The target is a bacterial HTH cro/C1-type domain-containing protein, or possibly one domain of it: MPKKNESIPLEHPGIFLEEEFLKPSNITAYRLAKDIGVTPMRISEILRGKRRISANTGLRLAKYFGMSEGYFIRLQAQYDMDKEKETLGKEIQEIKTISLTG

The starting binder is a nanobody, numbered sequentially along its chain: DVQLVESGGGLVNPGGSLRLSCAASGRTSSIGTVGWFRQAPGKEREFVVAISWRGRIFDAVSLEGRFTISRDNAKNTVYLQINSLRPEDTAVYYCASTPKERYGFMSLRLDADYWGQGTLVTVSS

Structure prediction before any mutation:
Amino acid sequence: MPKKNESIPLEHPGIFLEEEFLKPSNITAYRLAKDIGVTPMRISEILRGKRRISANTGLRLAKYFGMSEGYFIRLQAQYDMDKEKETLGKEIQEIKTISLTG
Amino acid sequence: DVQLVESGGGLVNPGGSLRLSCAASGRTSSIGTVGWFRQAPGKEREFVVAISWRGRIFDAVSLEGRFTISRDNAKNTVYLQINSLRPEDTAVYYCASTPKERYGFMSLRLDADYWGQGTLVTVSS
């Protein structure tokens, strides 16, 4: 039945980090945490989808993996926006854009 | 088997633009993530940008938005648009890919399965 729901799990930042970065490089969550100077619990919670990637963690991850500085921060922001749109789409559409006619 | 052929390199003035192409042939239905790497004279090859089969982009540090990747799956071709070229962009540019079943960006970055022969970009100083 509906294929729409399959895109949501694929976009979660923690799943993305695990599947695209950690698994292929054989880097454990523990080693990642140690190498970027954060607690293993923080990484574990991100990977399980229970913690957002903060600006602090996002900058550390980008440096570690050689990605653009805002890469992981933008990934998180896109996920937050997409998820919010699933529940608030109609309300947002009803907001009228301010008119600045002078 | 998959063969990758880069084209579009050349000599260009600073501030100019180039569009590189990576054309795939052979068993192209198995191509997954495609990426661009570059190697300047006397330097190690470095990752530039990649695009997954589904169009997800992975970009490297310090490119300042000057590099844009796109893919046309109907033509089995990946494009790299390089704008505002600088002398430090002078390098041989390689495209590389992994099969769909060997997904994951780091698989491409660590050990890509297919490589082109490269195309030279020279930015005059």

All structures here are computed models, and every binding outcome is a prediction drawn from them, not a measurement.

The first trial gives the nanobody tyrosine in place of Arg54, arginine in place of Met106 and valine in place of Ser107. This variant is predicted to bind less tightly than the starting design, which remains our template, the best design so far. In CDR3, Met106 makes a backbone hydrogen bond with target Glu20 and packs against target Phe21 and Pro24, while the other two residues only graze the target. The variant cannot be placed reliably, perhaps because a charge suits that nonpolar patch poorly.

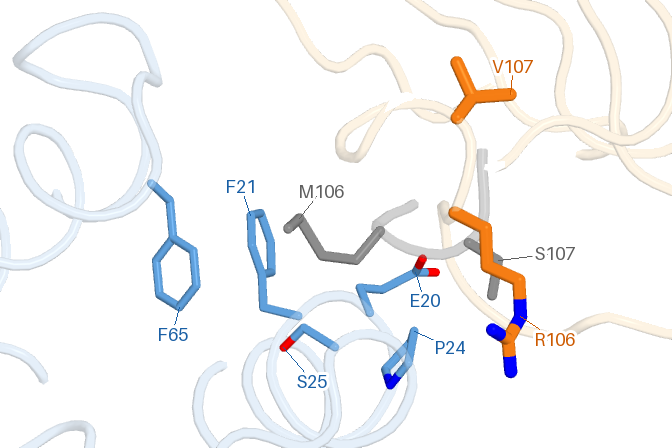
Arginine in place of Met106 and valine in place of Ser107 near target Glu20, Phe21 and Pro24, with old side chains gray, new ones orange and target residues blue. Dashes in these pictures mark polar contacts in a single prediction; some don't hold up in repeat predictions, and the text doesn't count them.

Next come tryptophan in place of both Phe58 and Gly104, and isoleucine in place of Leu110. Against the template, predicted binding is about a tie, so the template stays. The pose changes, however. Phe58, in CDR2, rests on target Phe16, Glu20, Phe21 and Met67, whereas Trp58 only brushes Glu11 and Glu20. Position 110 leaves target Ser25, and Trp104 settles on target Phe16 and Leu75, possibly making up for the lost packing.

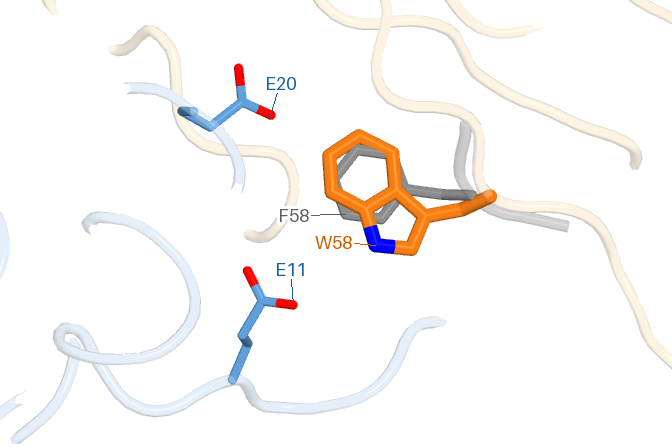
Tryptophan in place of Phe58 near target Glu11 and Glu20, with the old binder laid onto the new pose.

With arginine in place of Gly104, phenylalanine in place of Arg109 and aspartate in place of Leu110, the nanobody is expected to bind more weakly than the template. Arg109 hydrogen-bonds to the backbone of target Phe65, and Leu110 leans on target Ser25. No dependable pose emerges, and the cause could be any of these CDR3 changes.

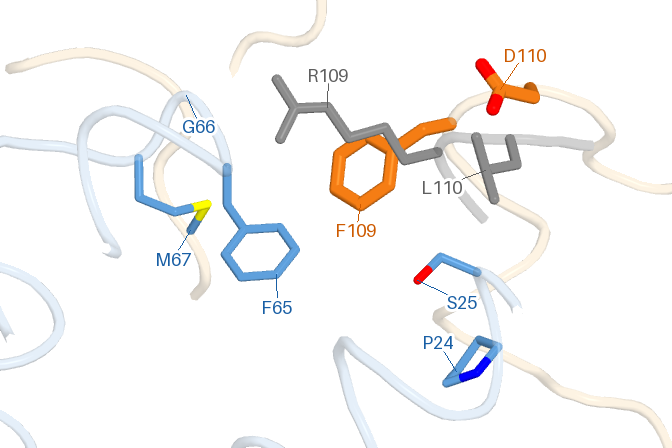
Phenylalanine in place of Arg109 and aspartate in place of Leu110, near target Ser25 and Phe65.

Valine in place of Phe105, with glycine in place of Ser107, is predicted to reduce target engagement. Phe105 hydrogen-bonds through its backbone to target Glu20 and lays its ring on target Phe21 and Met67. Valine may be too short there, or glycine may loosen the loop, but the model offers no trustworthy pose to decide between them.

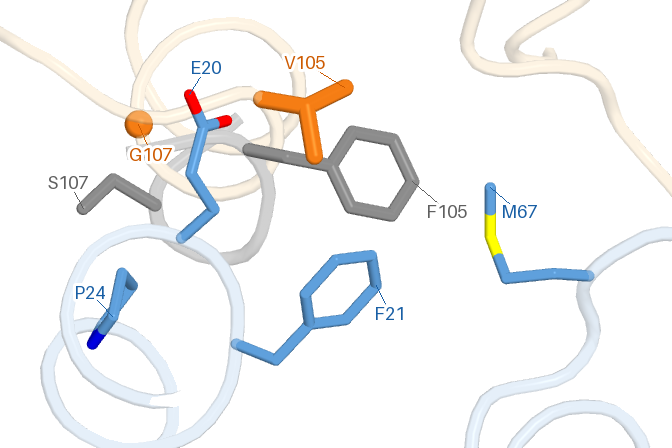
Valine in place of Phe105 and glycine in place of Ser107, beside target Glu20, Phe21, Pro24 and Met67.

After isoleucine in place of Arg54, threonine in place of Asp59 and phenylalanine in place of Met106, the modeled interface is plausibly less stable. Asp59, in CDR2, hydrogen-bonds to target Ser68 and forms a salt bridge with target Arg74. Threonine cannot supply that charge, and a rigid ring at 106 may fit less easily than methionine. The variant's position is uncertain.

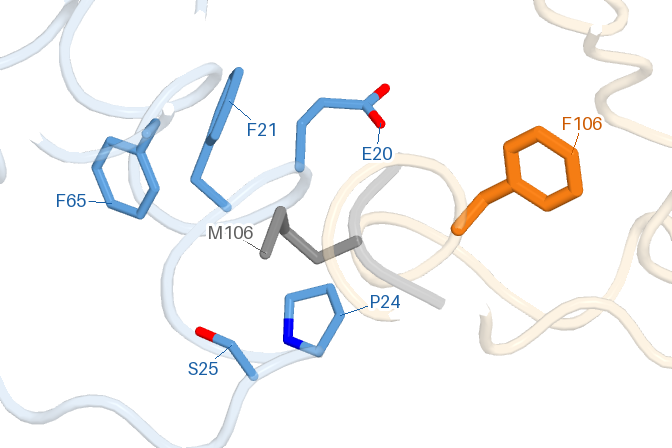
Phenylalanine in place of Met106, among target Phe21, Pro24, Ser25 and Phe65.

The variant with asparagine in place of Arg56, methionine in place of Phe58 and lysine in place of Arg109 is expected to bind less tightly than the template. Arg56 and Phe58 both lie against target Phe16, so this removes a long side chain and a ring from the same spot. That may be why no convincing complex forms.

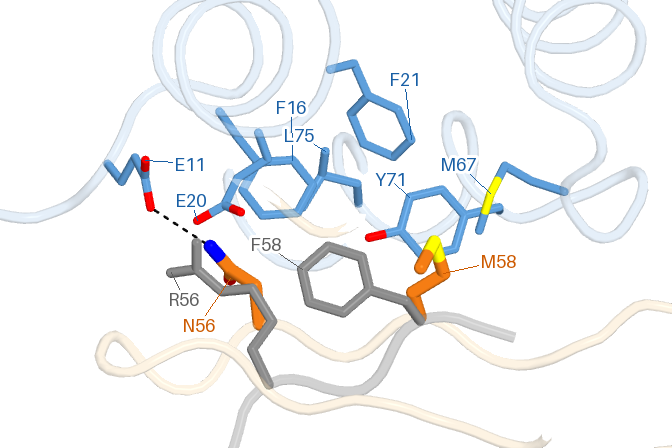
Asparagine in place of Arg56 and methionine in place of Phe58, near target Phe16, Glu20 and Phe21.

For serine in place of Arg56 with alanine in place of Gly104, the predicted advantage goes to the template. Serine probably cannot reach target Phe16 as arginine does. Gly104 only skims the target, but the loop may rely on its backbone freedom. With the pose unresolved, both readings stay open.

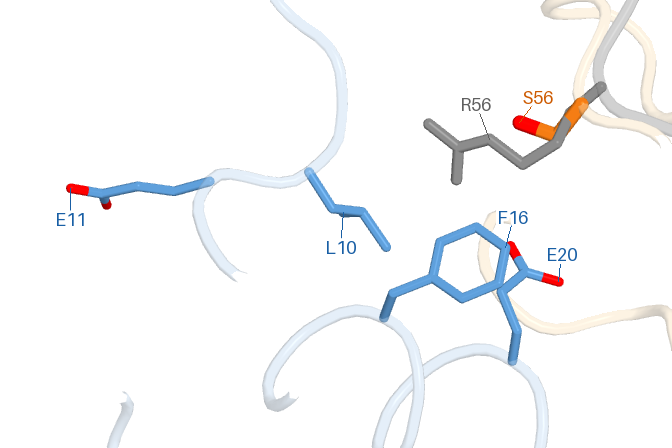
Serine in place of Arg56, near target Glu11, Phe16 and Glu20.

Methionine in place of both Phe58 and Leu110, with tyrosine in place of Arg109, is predicted to give weaker binding. Again the variant has no reliable placement. Methionine at 58 recurs here with different companions, hinting that a flexible chain is a poor substitute for the flat ring against target Phe16 and Phe21.

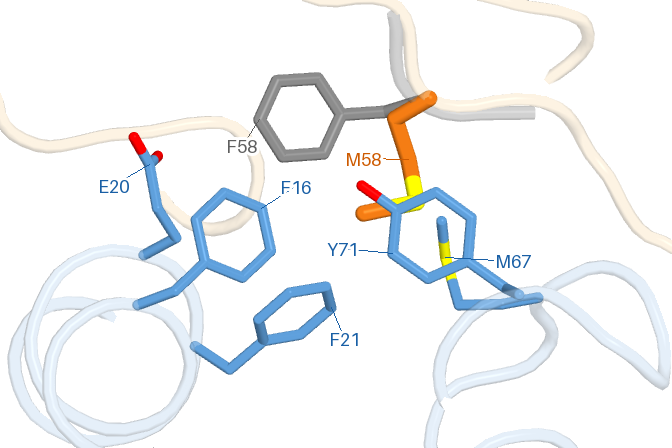
Methionine in place of Phe58, near target Phe16, Glu20, Phe21 and Met67.

The computed effect of asparagine in place of Arg54 and serine in place of Phe105 is reduced engagement. Arg54, in CDR2, scarcely reaches target Leu10, so the likelier cause is the small polar serine where a ring covered target Phe21 and Met67. No firm pose is available to confirm it.

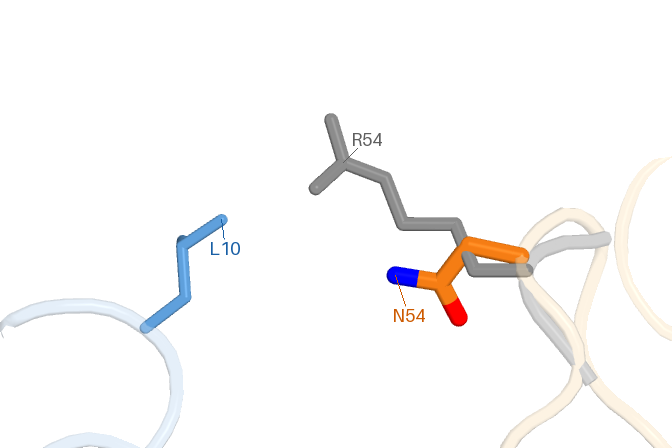
Asparagine in place of Arg54, beside target Leu10.

With alanine in place of Ile57 and glycine in place of Phe105, the predicted interface is plausibly less stable, and the template stands. Ile57 bonds to target Tyr71 through its backbone, which alanine could also do. Glycine, though, removes all side-chain packing at 105, a reasonable explanation for the lack of a settled pose.

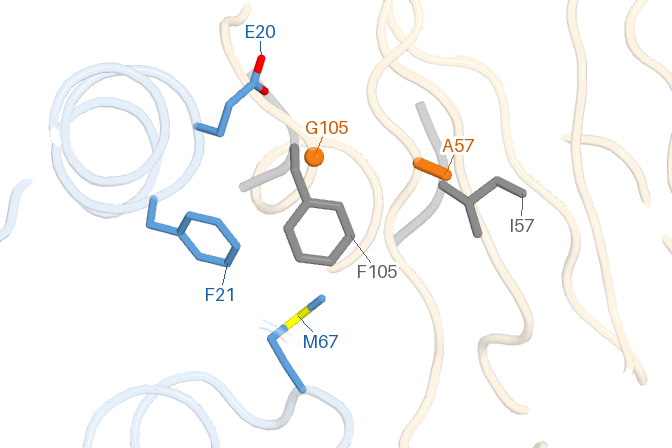
Glycine in place of Phe105 and alanine in place of Ile57, with target Glu20, Phe21 and Met67.

With leucine in place of Pro99 and isoleucine in place of Arg109, the nanobody is predicted to bind more tightly, and both replacements carry forward into a new template. Neither new residue keeps steady contact with the target, and the hydrogen bond from 109 to target Phe65 disappears. Instead, the nanobody's Met106 now packs against Phe65. I suspect an indirect effect on how CDR3 sits, though I cannot assign it to either replacement.

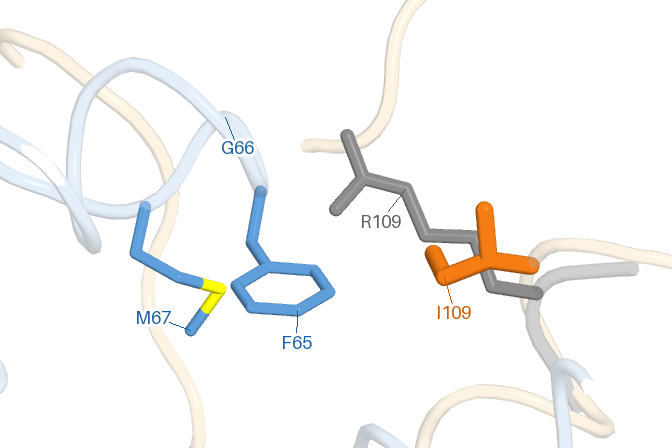
Isoleucine in place of Arg109, near target Phe65, Gly66 and Met67.

Comparing tryptophan in place of Asp59 and proline in place of Gly104 with this template, predicted binding favors the template by a wide margin. The nanobody adopts a different pose, in which Trp59 has no lasting contact and the bonds from that position to target Ser68 and Arg74 are gone. Pro104 packs on target Phe16, but that apparently does not compensate.

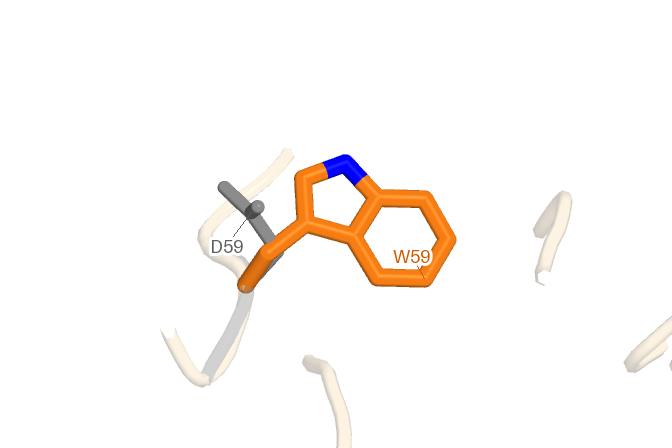
Tryptophan in place of Asp59, with the old binder laid onto the new pose and no target residue close enough to draw.

Lysine in place of Arg56, asparagine in place of Asp59 and tyrosine in place of Phe105 are expected to give much weaker binding. Each looks conservative, yet the variant cannot be positioned with confidence. Asparagine keeps the shape of aspartate without the charge that pairs with target Arg74, and tyrosine would bring a hydroxyl toward nonpolar target Phe21 and Met67.

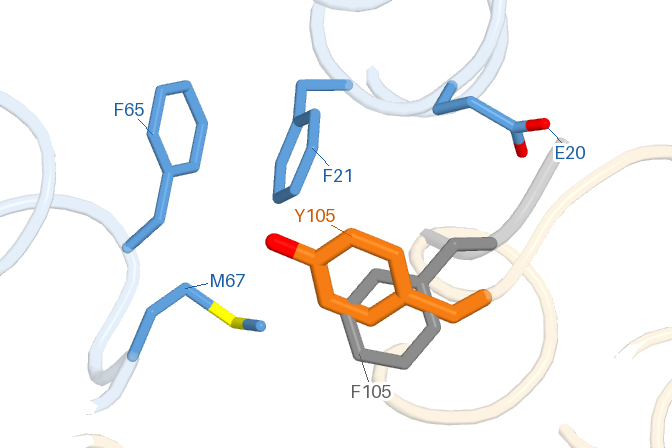
Tyrosine in place of Phe105, near target Glu20, Phe21, Phe65 and Met67.

With methionine in place of Ile57, glutamate in place of Asp59 and leucine in place of Phe105, predicted engagement is sharply reduced. Glutamate keeps the charge but adds a carbon, which may spoil the geometry with target Ser68 and Arg74. There is no credible pose, however, and the other replacements could equally contribute.

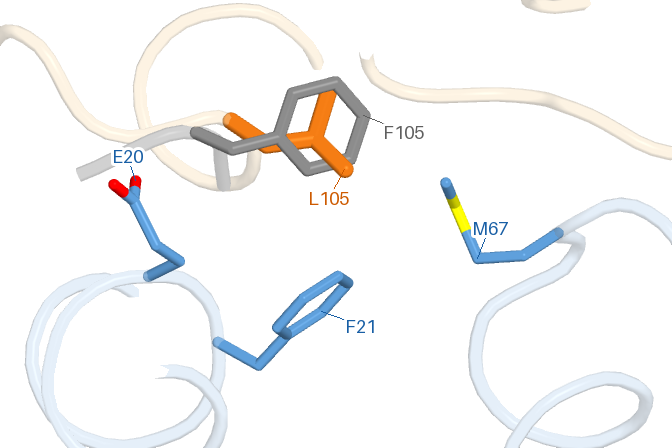
Leucine in place of Phe105, beside target Glu20, Phe21 and Met67.

After arginine in place of Tyr103, isoleucine in place of Phe105 and alanine in place of Ser107, the modeled interface is plausibly more stable, and this variant becomes the template. Ile105 keeps the backbone bonding to target Glu20 and packs on Glu20 and Phe21, giving up Met67, so a ring is not required here. Positions 103 and 107 touch the target only lightly, before and after. The nanobody's Met106 gains target Ser25, while its Phe58 loses target Phe21. A better-seated CDR3 may be the reason, with Arg103 perhaps suiting the acidic surroundings, but the credit is shared.

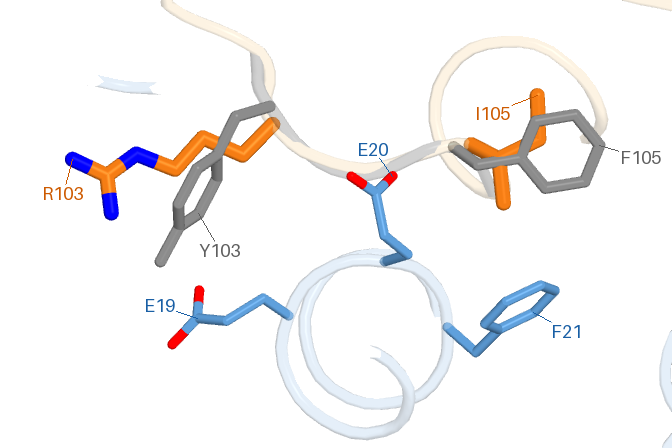
Isoleucine in place of Phe105 and arginine in place of Tyr103, beside target Glu19, Glu20 and Phe21.

The variant with glycine in place of Arg54 and isoleucine in place of Arg103 is predicted to bind less tightly than the new template. Position 54 loses a faint contact with target Glu6, and Ile103 grazes target Glu19 and Pro24 just as arginine does. Contacts explain little here, though removing positive charge near target glutamates could matter.

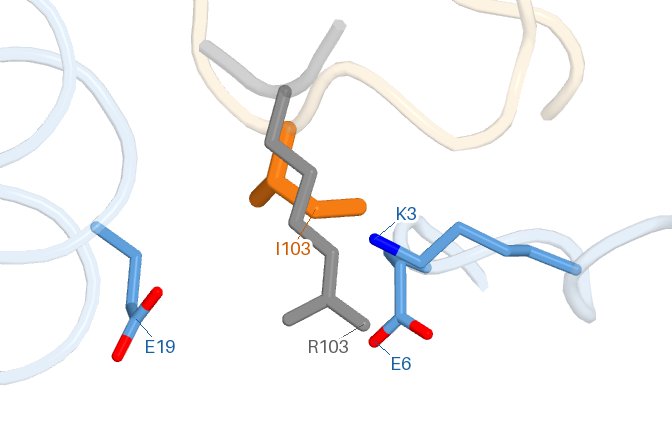
Isoleucine in place of Arg103, with target Lys3, Glu6 and Glu19.

For arginine in place of Trp53 with phenylalanine in place of Arg54, the predicted advantage goes to the variant, and it takes over as the template. Position 53 has no steady target contact either way, and 54 trades a light touch on target Glu6 for one on Ile8. The pair effectively swaps an aromatic and a positive charge within CDR2, but these contacts do not account for the gain.

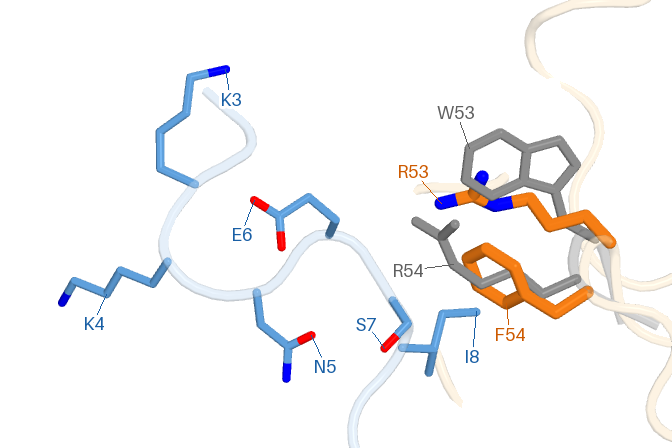
Arginine in place of Trp53 and phenylalanine in place of Arg54, near target Glu6, Ser7 and Ile8.

Isoleucine in place of Phe58, with tyrosine in place of both Gly104 and Met106, is expected to leave binding far weaker than the template's. By now Phe58 packs on target Phe16, Glu20 and Tyr71, and Met106 on target Phe21, Pro24, Ser25 and Phe65. Reshaping both while adding bulk at 104 probably disrupts the central fit, and no reliable pose remains.

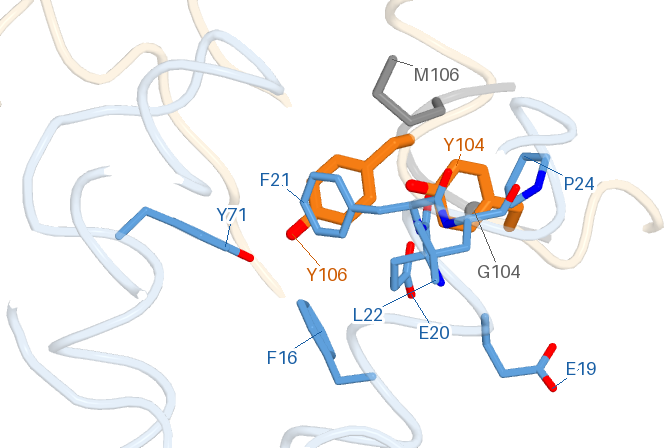
Tyrosine in place of both Gly104 and Met106, near target Glu19, Glu20, Phe21 and Pro24.

The best design overall therefore carries Arg53, Phe54, Leu99, Arg103, Ile105, Ala107 and Ile109. It is predicted to bind far better than the starting nanobody, although its modeled interface is only moderately certain. Its sequence is: DVQLVESGGGLVNPGGSLRLSCAASGRTSSIGTVGWFRQAPGKEREFVVAISRFGRIFDAVSLEGRFTISRDNAKNTVYLQINSLRPEDTAVYYCASTLKERRGIMALILDADYWGQGTLVTVSS

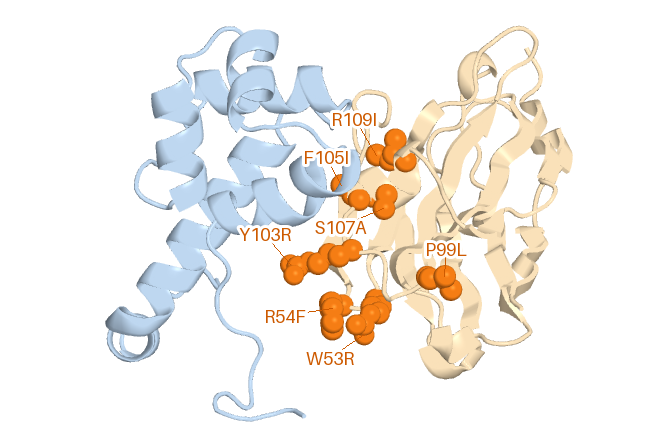
The whole final complex, with the target pale blue, the binder pale orange and side chains that differ from the start as orange spheres.

For this target, the predictions favor nonpolar packing on the helical surface around Phe16, Glu20 and Phe21, with polar anchors beside it. In CDR3, they favor isoleucine at 105 and flexible methionine at 106, both bonded through their backbones to target Glu20, with Leu110 against target Ser25. Positive charge seems to suit 103, where arginine in the final model forms a salt bridge with target Glu11 and packs on Glu19.

In CDR2, the models favor the long Arg56 side chain and the Phe58 ring against target Phe16, and the short, acidic Asp59 for target Ser68 and Arg74. Framework Phe47 adds packing on target Met67. Positions 53, 54, 99, 107 and 109 make little direct contact and offer some room for tuning, though only certain combinations help.

The predictions argue against replacing Asp59, even conservatively, against small or polar residues at 105, and against charged or aromatic residues at 106. Shortening Arg56 or removing the ring at 58 also looks unfavorable, and no replacement of Gly104 comes with a gain. Since every trial changes several residues together, these preferences are inferences from combinations.